Mutational analysis of a minibinder against SixA

The starting design is an 87-residue minibinder modelled against the C-terminal region and a neighbouring helix of the phosphohistidine phosphatase SixA from a Verrucomicrobiota bacterium. All structures and binding outcomes here are computed, and none has been measured.

Target sequence: MKLCFLRHGEADWPNWDKPDDERPLTERGRKEMKRVAKFFQRLKFSADAILTSPLPRASQTAEIVAERLGIELKTDTALAHGFNVERLRRLLGKADSDCIMVVGHEPEFSEVIKELTGGEVKLSKAGVALLEVNRGCTSGKLLWLFPPKFSKAAL

Starting design: QNLLDAIQERTEEVLRAAFGEKVSEPLEFGFSSDDSTVKSMDFDDDKNEQVAVVSLGNKLLTINDIINIKDDGDFSLSMTGKTSIQQ

Predicted structure:
């Protein structure tokens, strides 16, 4: 199965004085995520579902992508702080899915990718890693890693 | 003119050159195949430079690419001259 990791967009507020978990996407972050979502659409990317962390910056990222692509969106707290391979297996369950997108955070995503593939990668904000994983989600291959700047490329 | 296809084709060329023969299976996307393992990957936003370290058999391959994307969506993909092979 294909497993697409999408890190939330930019949420860097220089004067943020509320709880850190409440940080939403910035205006720049929303603009960039709209461009990334259009890029997925131009690639004809398809997934059975998008699963997202409930933290606003992640859920807002997922909403932008899900709306553009017409993909079912679900929220799951397993994708927030402490996300790991065991939580990933429970999220995927026994469903016979071809492709799932997960929206969440660093460093958890890079740690999971390293455990599944042995690859040491860093996702930028709005960055994407595409994996192919076995049915049990015990091992996989890193197929793609791309920064959001790639979404600027023409058709 | 698909950027992802261009990157995949470039990566396949580098892997074939480094191995000296065709790899046993075509790449599916990006930097991985059944014959290779990505050891690290990083993208420097300031330099528009992607650096990937790929293991192929007993060799380590470092691939350095400059990836520029213009405001009109045109792109260029070039090697920095740093791409190298270690055993």
């Amino acid at each position: 199965m294909k497993l697409c990791f999408l890190r939330h967009g930019e949420a860097d507020w220089p004067n943020w004085d509320k709880p850190d978990d409440e940080r939403p996407l910035t205006e720049r972050g929303r603009k960039e995520m709209k461009r990334v979502a259009k890029f997925f659409q131009r690639l004809k990317f398809s997934a059975d579902a998008i699963l997202t962390s409930p933290l606003p910056r992640a859920s807002q990222t997922a909403e932008i992508v899900a709306e553009r692509l017409g993909i079912e969106l679900k929220t799951d707290t397993a994708l927030a702080h402490g996300f790991n391979v065991e939580r990933l297996r429970r999220l995927l369950g026994k469903a016979d899915s071809d492709c799932i997108m997960v929206v969440g955070h660093e460093p958890e995503f890079s740690e999971v990718i390293k455990e599944l593939t042995g690859g040491e990668v860093k996702l930028s904000k709005a960055g994407v890693a595409l994996l192919e994983v076995n049915r049990g989600c015990t091992s996989g291959k890193l197929l793609w890693l791309f920064p959001p700047k790639f979404s600027k490329a023409a058709l | 003119q698909n950027l992802l296809d261009a990157i995949q084709e470039r990566t396949e060329e580098v892997l074939r050159a480094a191995f000296g023969e065709k790899v046993s299976e075509p790449l599916e996307f990006g930097f991985s195949s059944d014959d290779s393992t990505v050891k690290s990957m990083d993208f420097d936003d300031d330099k528009n430079e992607q650096v990937a370290v790929v293991s192929l058999g007993n060799k380590l391959l470092t691939i350095n690419d400059i990836i520029n994307i213009k405001d009109d969506g045109d792109f260029s993909l070039s090697m920095t001259g740093k791409t190298s092979i270690q055993q």

Binder Leu3, Leu4 and Ile7 in the first helix, with Ile67 and Ile69 in the third strand, cover a hydrophobic surface comprising target Phe39, Leu43, Trp144, Phe150 and Ala153. A binder loop from Glu28 to Asp34 follows the target strand around Leu143. The binder's first strand makes backbone hydrogen bonds with target Glu120, and binder Asp45 and Asn48 engage target Lys149. Each design is compared with the incumbent, the best design up to that point.

(1) Introduced into the starting design, L3E+E28Q+F29Y is predicted to impair binding severely. Binder Leu3 originally lies against target Phe150 and Ala153, Glu28 near the like-charged target Glu132, and Phe29 against target Leu130, Leu143 and Trp144. The variant has no reliable pose. Added polarity at hydrophobic sites may outweigh any relief of repulsion, but the effects cannot be separated.

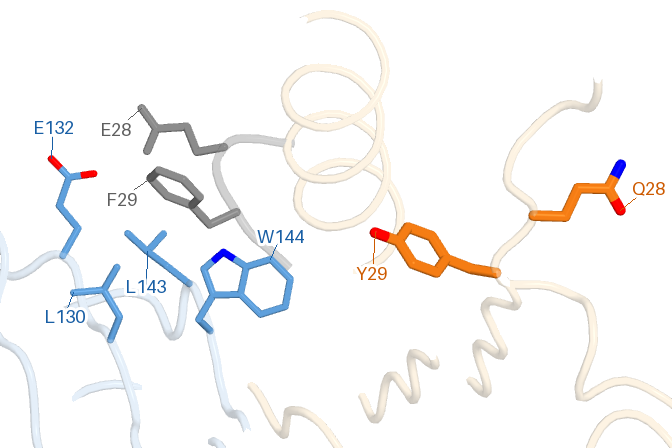
F29Y and E28Q are overlaid on the earlier pose near target Leu130, Glu132, Leu143 and Trp144, with old side chains gray, new ones orange and target residues blue. Only one of the repeated predictions is pictured each time, with dashes for its possible hydrogen bonds; the discussion ignores those that don't recur across predictions.

(2) For L3Y, predicted affinity declines sharply. Tyrosine replaces the helix leucine that meets target Phe150 and Ala153, and the binder can no longer be placed with confidence. The longer, rigid ring and its hydroxyl probably fit this nonpolar site less well than leucine.

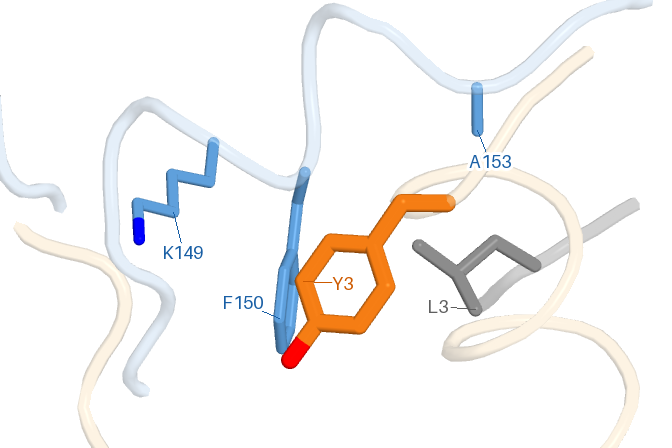
L3Y is overlaid on the earlier pose beside target Lys149, Phe150 and Ala153.

(3) Versus the incumbent, V38A is expected to be a much weaker binder. Val38, in the binder's first strand, rests against target Leu142, whereas the alanine variant yields no dependable complex. Removing the branched side chain plausibly costs both hydrophobic contact and strand propensity.

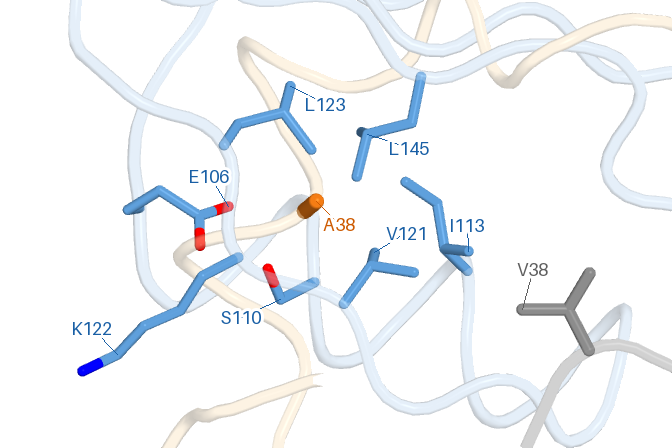
V38A is superimposed on the earlier pose, with target Val121, Lys122, Leu123 and Leu145 among the residues drawn.

(4) Applied to the incumbent, S33D+F43Q+I69L greatly impairs modelled binding. Binder loop residue Ser33 only grazes target Lys141, but strand residue Phe43 covers target Pro147 and Lys149, and Ile69 meets target Phe150, Lys152 and Ala153. The variant's placement is uncertain. Loss of the aromatic ring is one possible cause, though no mutation is isolated.

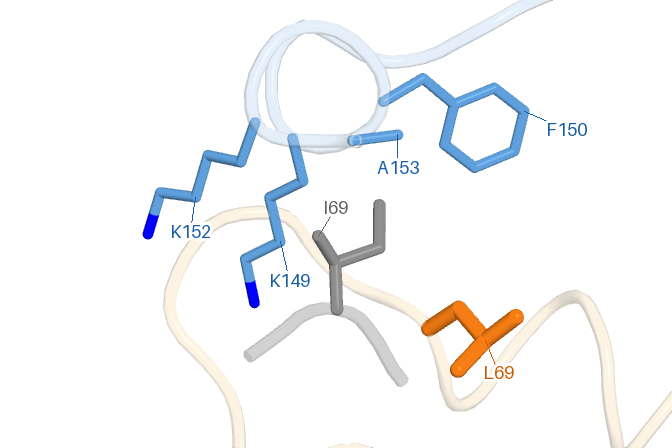
I69L is overlaid on the earlier pose near target Phe150, Lys152 and Ala153.

(5) For L4Y, computed affinity falls steeply. Binder Leu4 sits among target Phe39, Leu43 and Trp144, and with tyrosine there no trustworthy pose emerges. This hydrophobic cluster may accommodate a bulky, polar-tipped ring poorly.

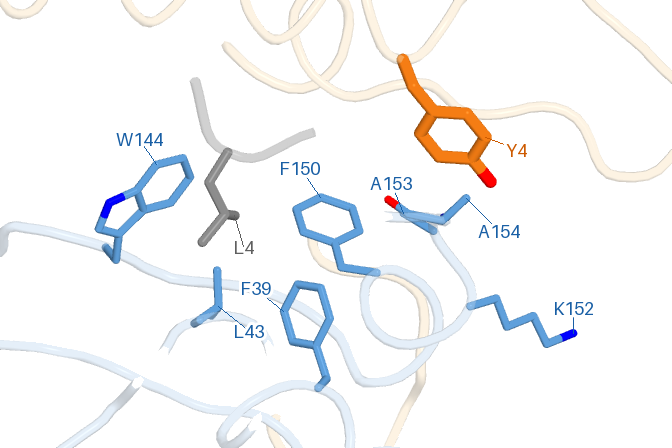
L4Y is shown on the earlier pose with target Phe39, Leu43, Trp144 and Phe150.

(6) Relative to the incumbent, V38S is predicted to bind far more weakly. A small polar residue replaces the binder valine against target Leu142, and the binding mode is again unresolved. Together with V38A, this suggests that the strand position needs valine's nonpolar bulk or branching.

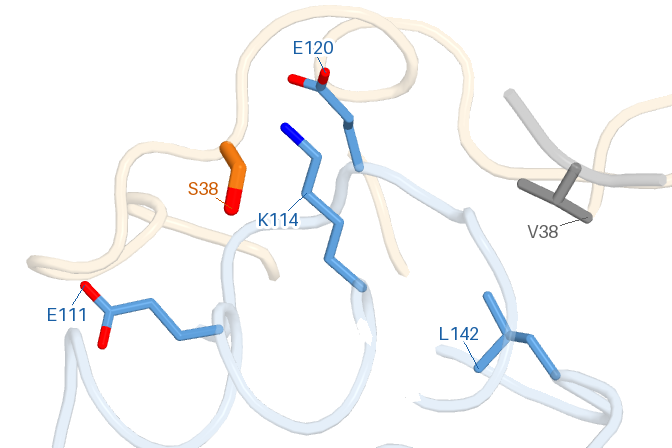
V38S is overlaid on the earlier pose near target Lys114, Glu120 and Leu142.

(7) Swapped into the incumbent, S32Y+D45Q strongly impairs predicted binding. Both binder loop residues originally make polar contacts: Ser32 hydrogen-bonds to the backbone of target Leu142, and Asp45 forms a salt bridge with target Lys149. No convincing pose remains. Tyrosine may crowd the target strand and glutamine removes a complementary charge, so either could contribute.

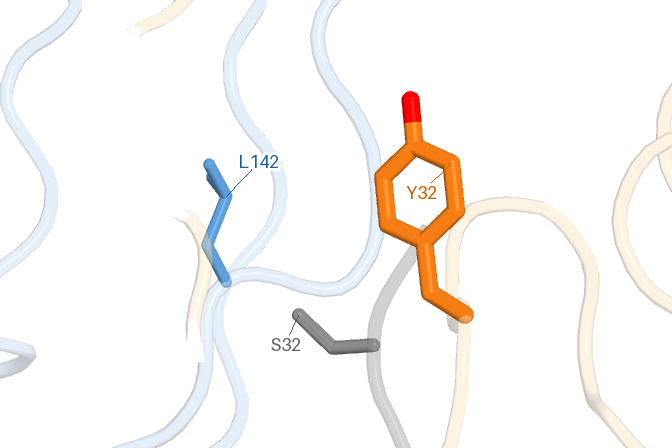
S32Y is superimposed on the earlier pose beside target Leu142.

(8) For N68D, predicted affinity improves. Neither asparagine nor aspartate at this position in the binder's third strand contacts the target consistently. Elsewhere, binder Gln50 gains a hydrogen bond to the backbone of target Leu145, but the benefit appears indirect and the contacts do not establish its cause. N68D is carried forward in the new incumbent.

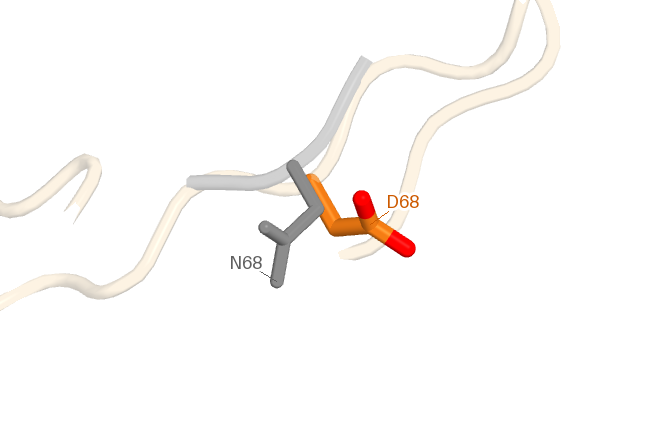
N68D is shown with no target residue near enough to be drawn.

(9) Versus the new incumbent, L4E+D45S+I69G is expected to bind much more weakly. The mutations put a charge where binder Leu4 meets target Phe39, Leu43 and Trp144, remove the acid paired with target Lys149, and delete the side chain against target Phe150, Lys152 and Ala153. The variant cannot be positioned reliably, and any of these changes could be responsible.

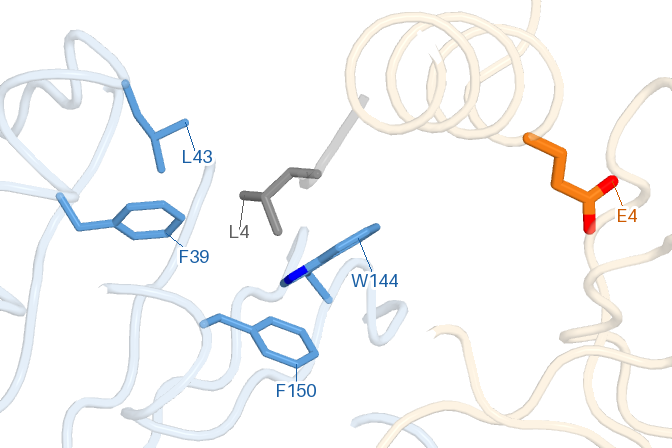
L4E is overlaid on the earlier pose among target Phe39, Leu43, Trp144 and Phe150.

(10) Added to the incumbent, L4W+V38Y+D45W severely impairs computed binding. Large aromatics replace the binder leucine in the cluster around target Phe39, the valine against target Leu142 and the aspartate paired with target Lys149. No well-defined complex results. Crowding and the lost charge pair are both plausible explanations.

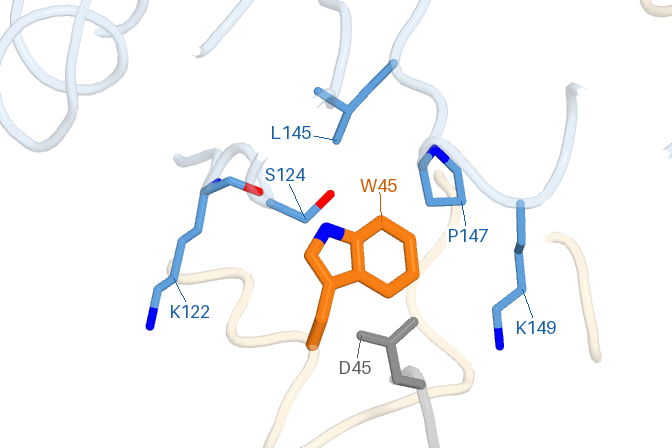
D45W is shown on the earlier pose near target Ser124, Pro147 and Lys149.

(11) For L4F+F31M+D42N, modelled affinity declines. Binder Phe4 keeps the leucine's partners and also reaches target Phe146, Phe150 and Leu155. In the binder loop, Met31 retains the backbone hydrogen bond with target Leu143 and adds contact with target Trp144, while strand position 42 stays peripheral. Binder Phe43 gains target Phe150, and Gln50 loses its bond to target Leu145. The contacts do not clearly explain the decline, and the broader coverage brings no net advantage.

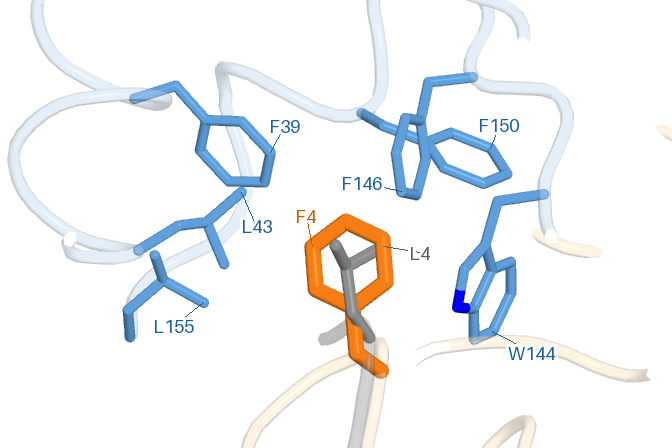
L4F is shown with target Phe39, Leu43, Trp144, Phe146, Phe150 and Leu155.

(12) Compared with the incumbent, S32V+D45E is predicted to be the weaker binder. Binder Ser32 hydrogen-bonds to the backbone of target Leu142 and lies against Leu143, whereas valine only brushes Leu142. Binder Glu45 preserves the salt bridge with target Lys149, and Glu28 no longer approaches target Glu132. Branching at position 32 or the longer acid at 45 may fit less well, but neither is tested alone.

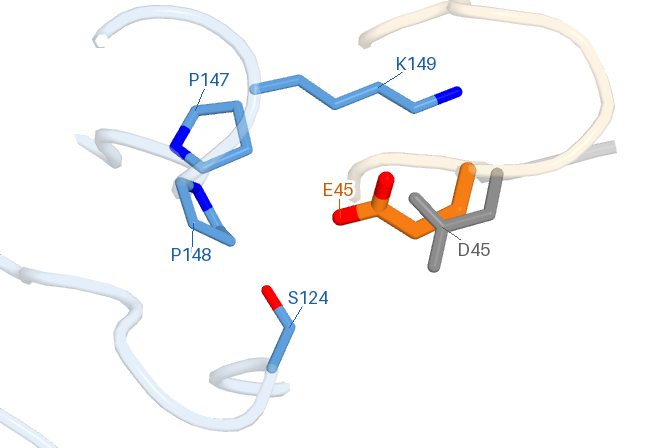
D45E is shown beside target Ser124, Pro147, Pro148 and Lys149.

(13) Introduced into the incumbent, S32A+S76T boosts predicted binding. Binder Ala32 gives up the serine's hydrogen bond and only skims target Lys141, Leu142 and Leu143, so that bond appears dispensable. Position 76, in the binder's fourth strand, has no persistent target contact before or after. Binder Met41 gains contact with target Trp144, and Glu28 moves away from target Glu132. A subtle repositioning may underlie the gain, which cannot be assigned to either mutation. Both join N68D in the incumbent.

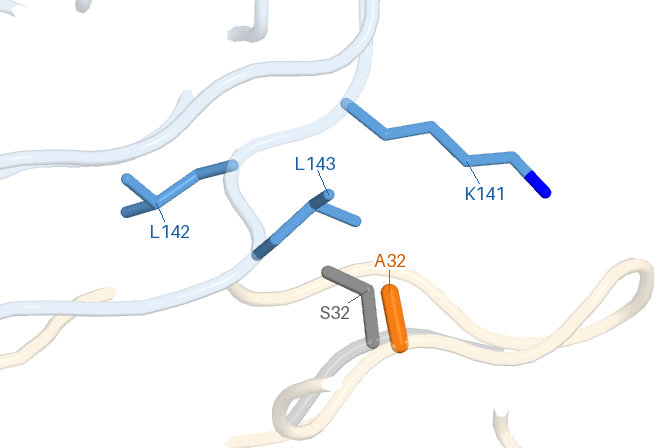
S32A is shown alongside target Lys141, Leu142 and Leu143.

(14) For G30A+Q50F, computed affinity holds roughly steady. In the binder loop, Ala30 rests against target Leu143, which glycine contacts only lightly. In the second strand, Phe50 trades glutamine's hydrogen bond to target Leu145 for nonpolar contact with target Leu145, Pro147 and Phe150. However, binder Ile7 loses target Trp144 and binder Phe29 loses target Leu130. Gains and losses may cancel, and neither mutation is retained.

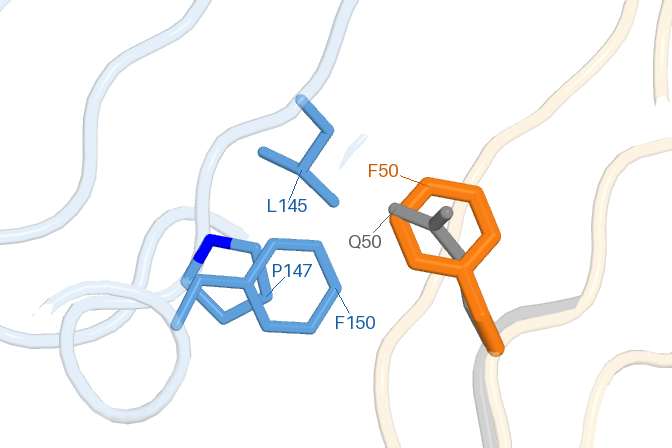
Q50F is shown with target Leu145, Pro147 and Phe150.

(15) Versus the incumbent, E28D+N48M is expected to be a far weaker binder. Binder loop residue Glu28 has no stable target partner at this stage, while Asn48 in the second strand hydrogen-bonds to target Lys149. The variant lacks a credible pose. Methionine is a poor hydrogen-bond acceptor, which offers an explanation, although an effect of E28D cannot be excluded.

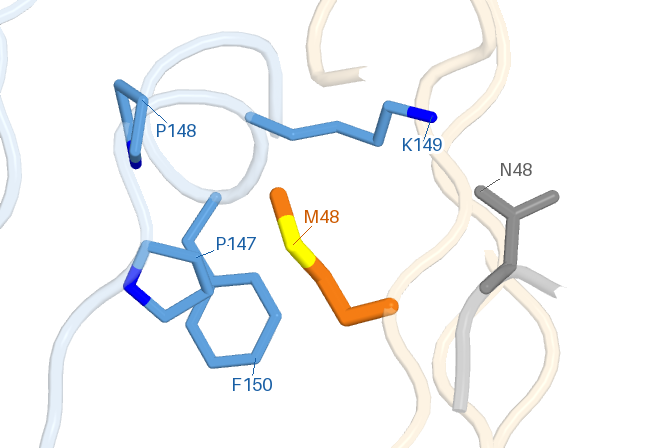
N48M is overlaid on the earlier pose near target Pro147, Pro148, Lys149 and Phe150.

(16) Swapped into the incumbent, K22E+D42S+Q50M greatly boosts modelled binding. Binder Met50 exchanges the hydrogen bond to target Leu145 for contact with target Trp144, whose indole ring suits a flexible nonpolar side chain. Binder strand position 42 remains marginal, now grazing target Leu145 but no longer Lys122, and loop position 22 has no lasting contact with either side chain. Binder Leu3 shifts from target Phe150 and Ala153 to Leu43, and binder Asn2 leaves target Leu155. Binder Ala32 settles against target Lys141, and Glu28 again nears target Glu132. Better coverage of Trp144 may contribute, but no mutation is isolated. All three are carried forward.

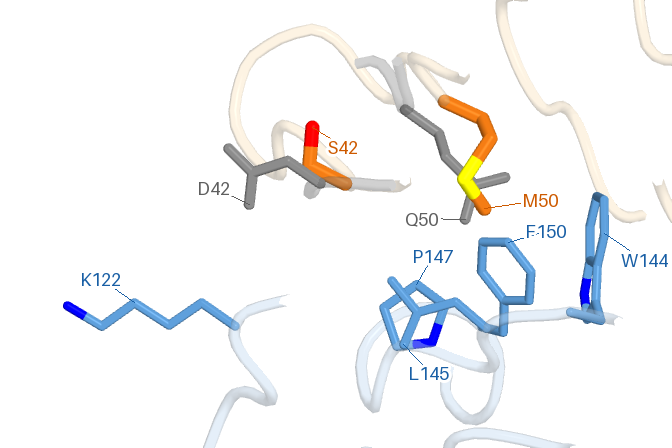
Q50M and D42S are shown with target Lys122, Trp144, Leu145, Pro147 and Phe150.

(17) For G73E, predicted affinity drops sharply. Binder loop residue Gly73 makes only glancing contact with target Arg42, whereas glutamate lies against target Ala154. Binder Leu3 moves from target Leu43 to Ala153, and binder Leu4 and Ile7 gain target Phe39 and Phe150, respectively. Binder Ala32 loses target Lys141, and Phe43 loses target Phe150. Glycine may permit a loop conformation that glutamate disfavours, with effects that spread across the interface. The incumbent is unchanged.

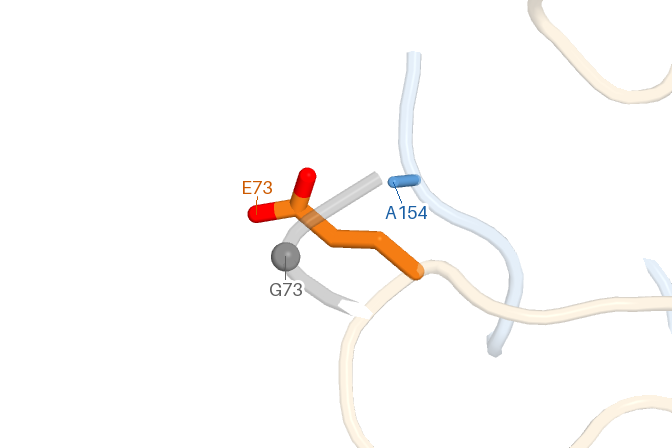
G73E is shown beside target Ala154, with the old binder overlaid on the new pose.

The best design overall is design 16, which carries K22E+S32A+D42S+Q50M+N68D+S76T. Its interface is modelled with confidence, and it is predicted to bind far better than the starting design.

Final design: QNLLDAIQERTEEVLRAAFGEEVSEPLEFGFASDDSTVKSMSFDDDKNEMVAVVSLGNKLLTINDIIDIKDDGDFTLSMTGKTSIQQ

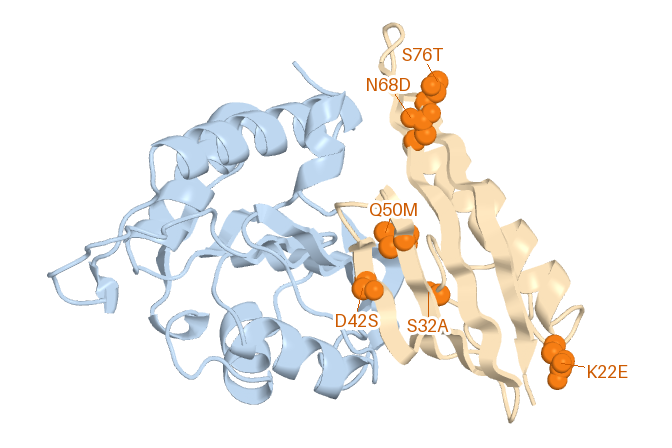
The final complex is shown with the target pale blue, the binder pale orange and side chains that differ from the start as orange spheres.

The predictions favour a binder that covers SixA's hydrophobic surface with suitably sized nonpolar side chains. Target Trp144 is central, surrounded by binder Ile7, Phe29, Phe31, Met41, Met50 and Met79. Binder Phe43, Ile67 and Ile69 cover target Phe150, while binder Leu3 and Phe75 meet target Phe39 and Leu43. Single mutations support leucine over tyrosine at binder positions 3 and 4, valine over alanine or serine at 38, glycine over glutamate at 73, and aspartate over asparagine at 68. A small residue at 32 and methionine at 50 are also favoured, though only on evidence from combined mutations.

Around this core, the favoured design pairs its backbone with target Glu120 and Leu143 and offers acidic or polar partners to the target's basic residues: Asp34 and Glu28 for Lys141, Asp45 and Asn48 for Lys149, and Asp71 for Arg42. The predictions disfavour designs that put aromatic or charged residues at binder positions 3 and 4, shrink Val38, enlarge position 32, or replace the partners of target Lys149, although several of these changes occur only in combination. Additional contacts alone do not ensure better predicted binding.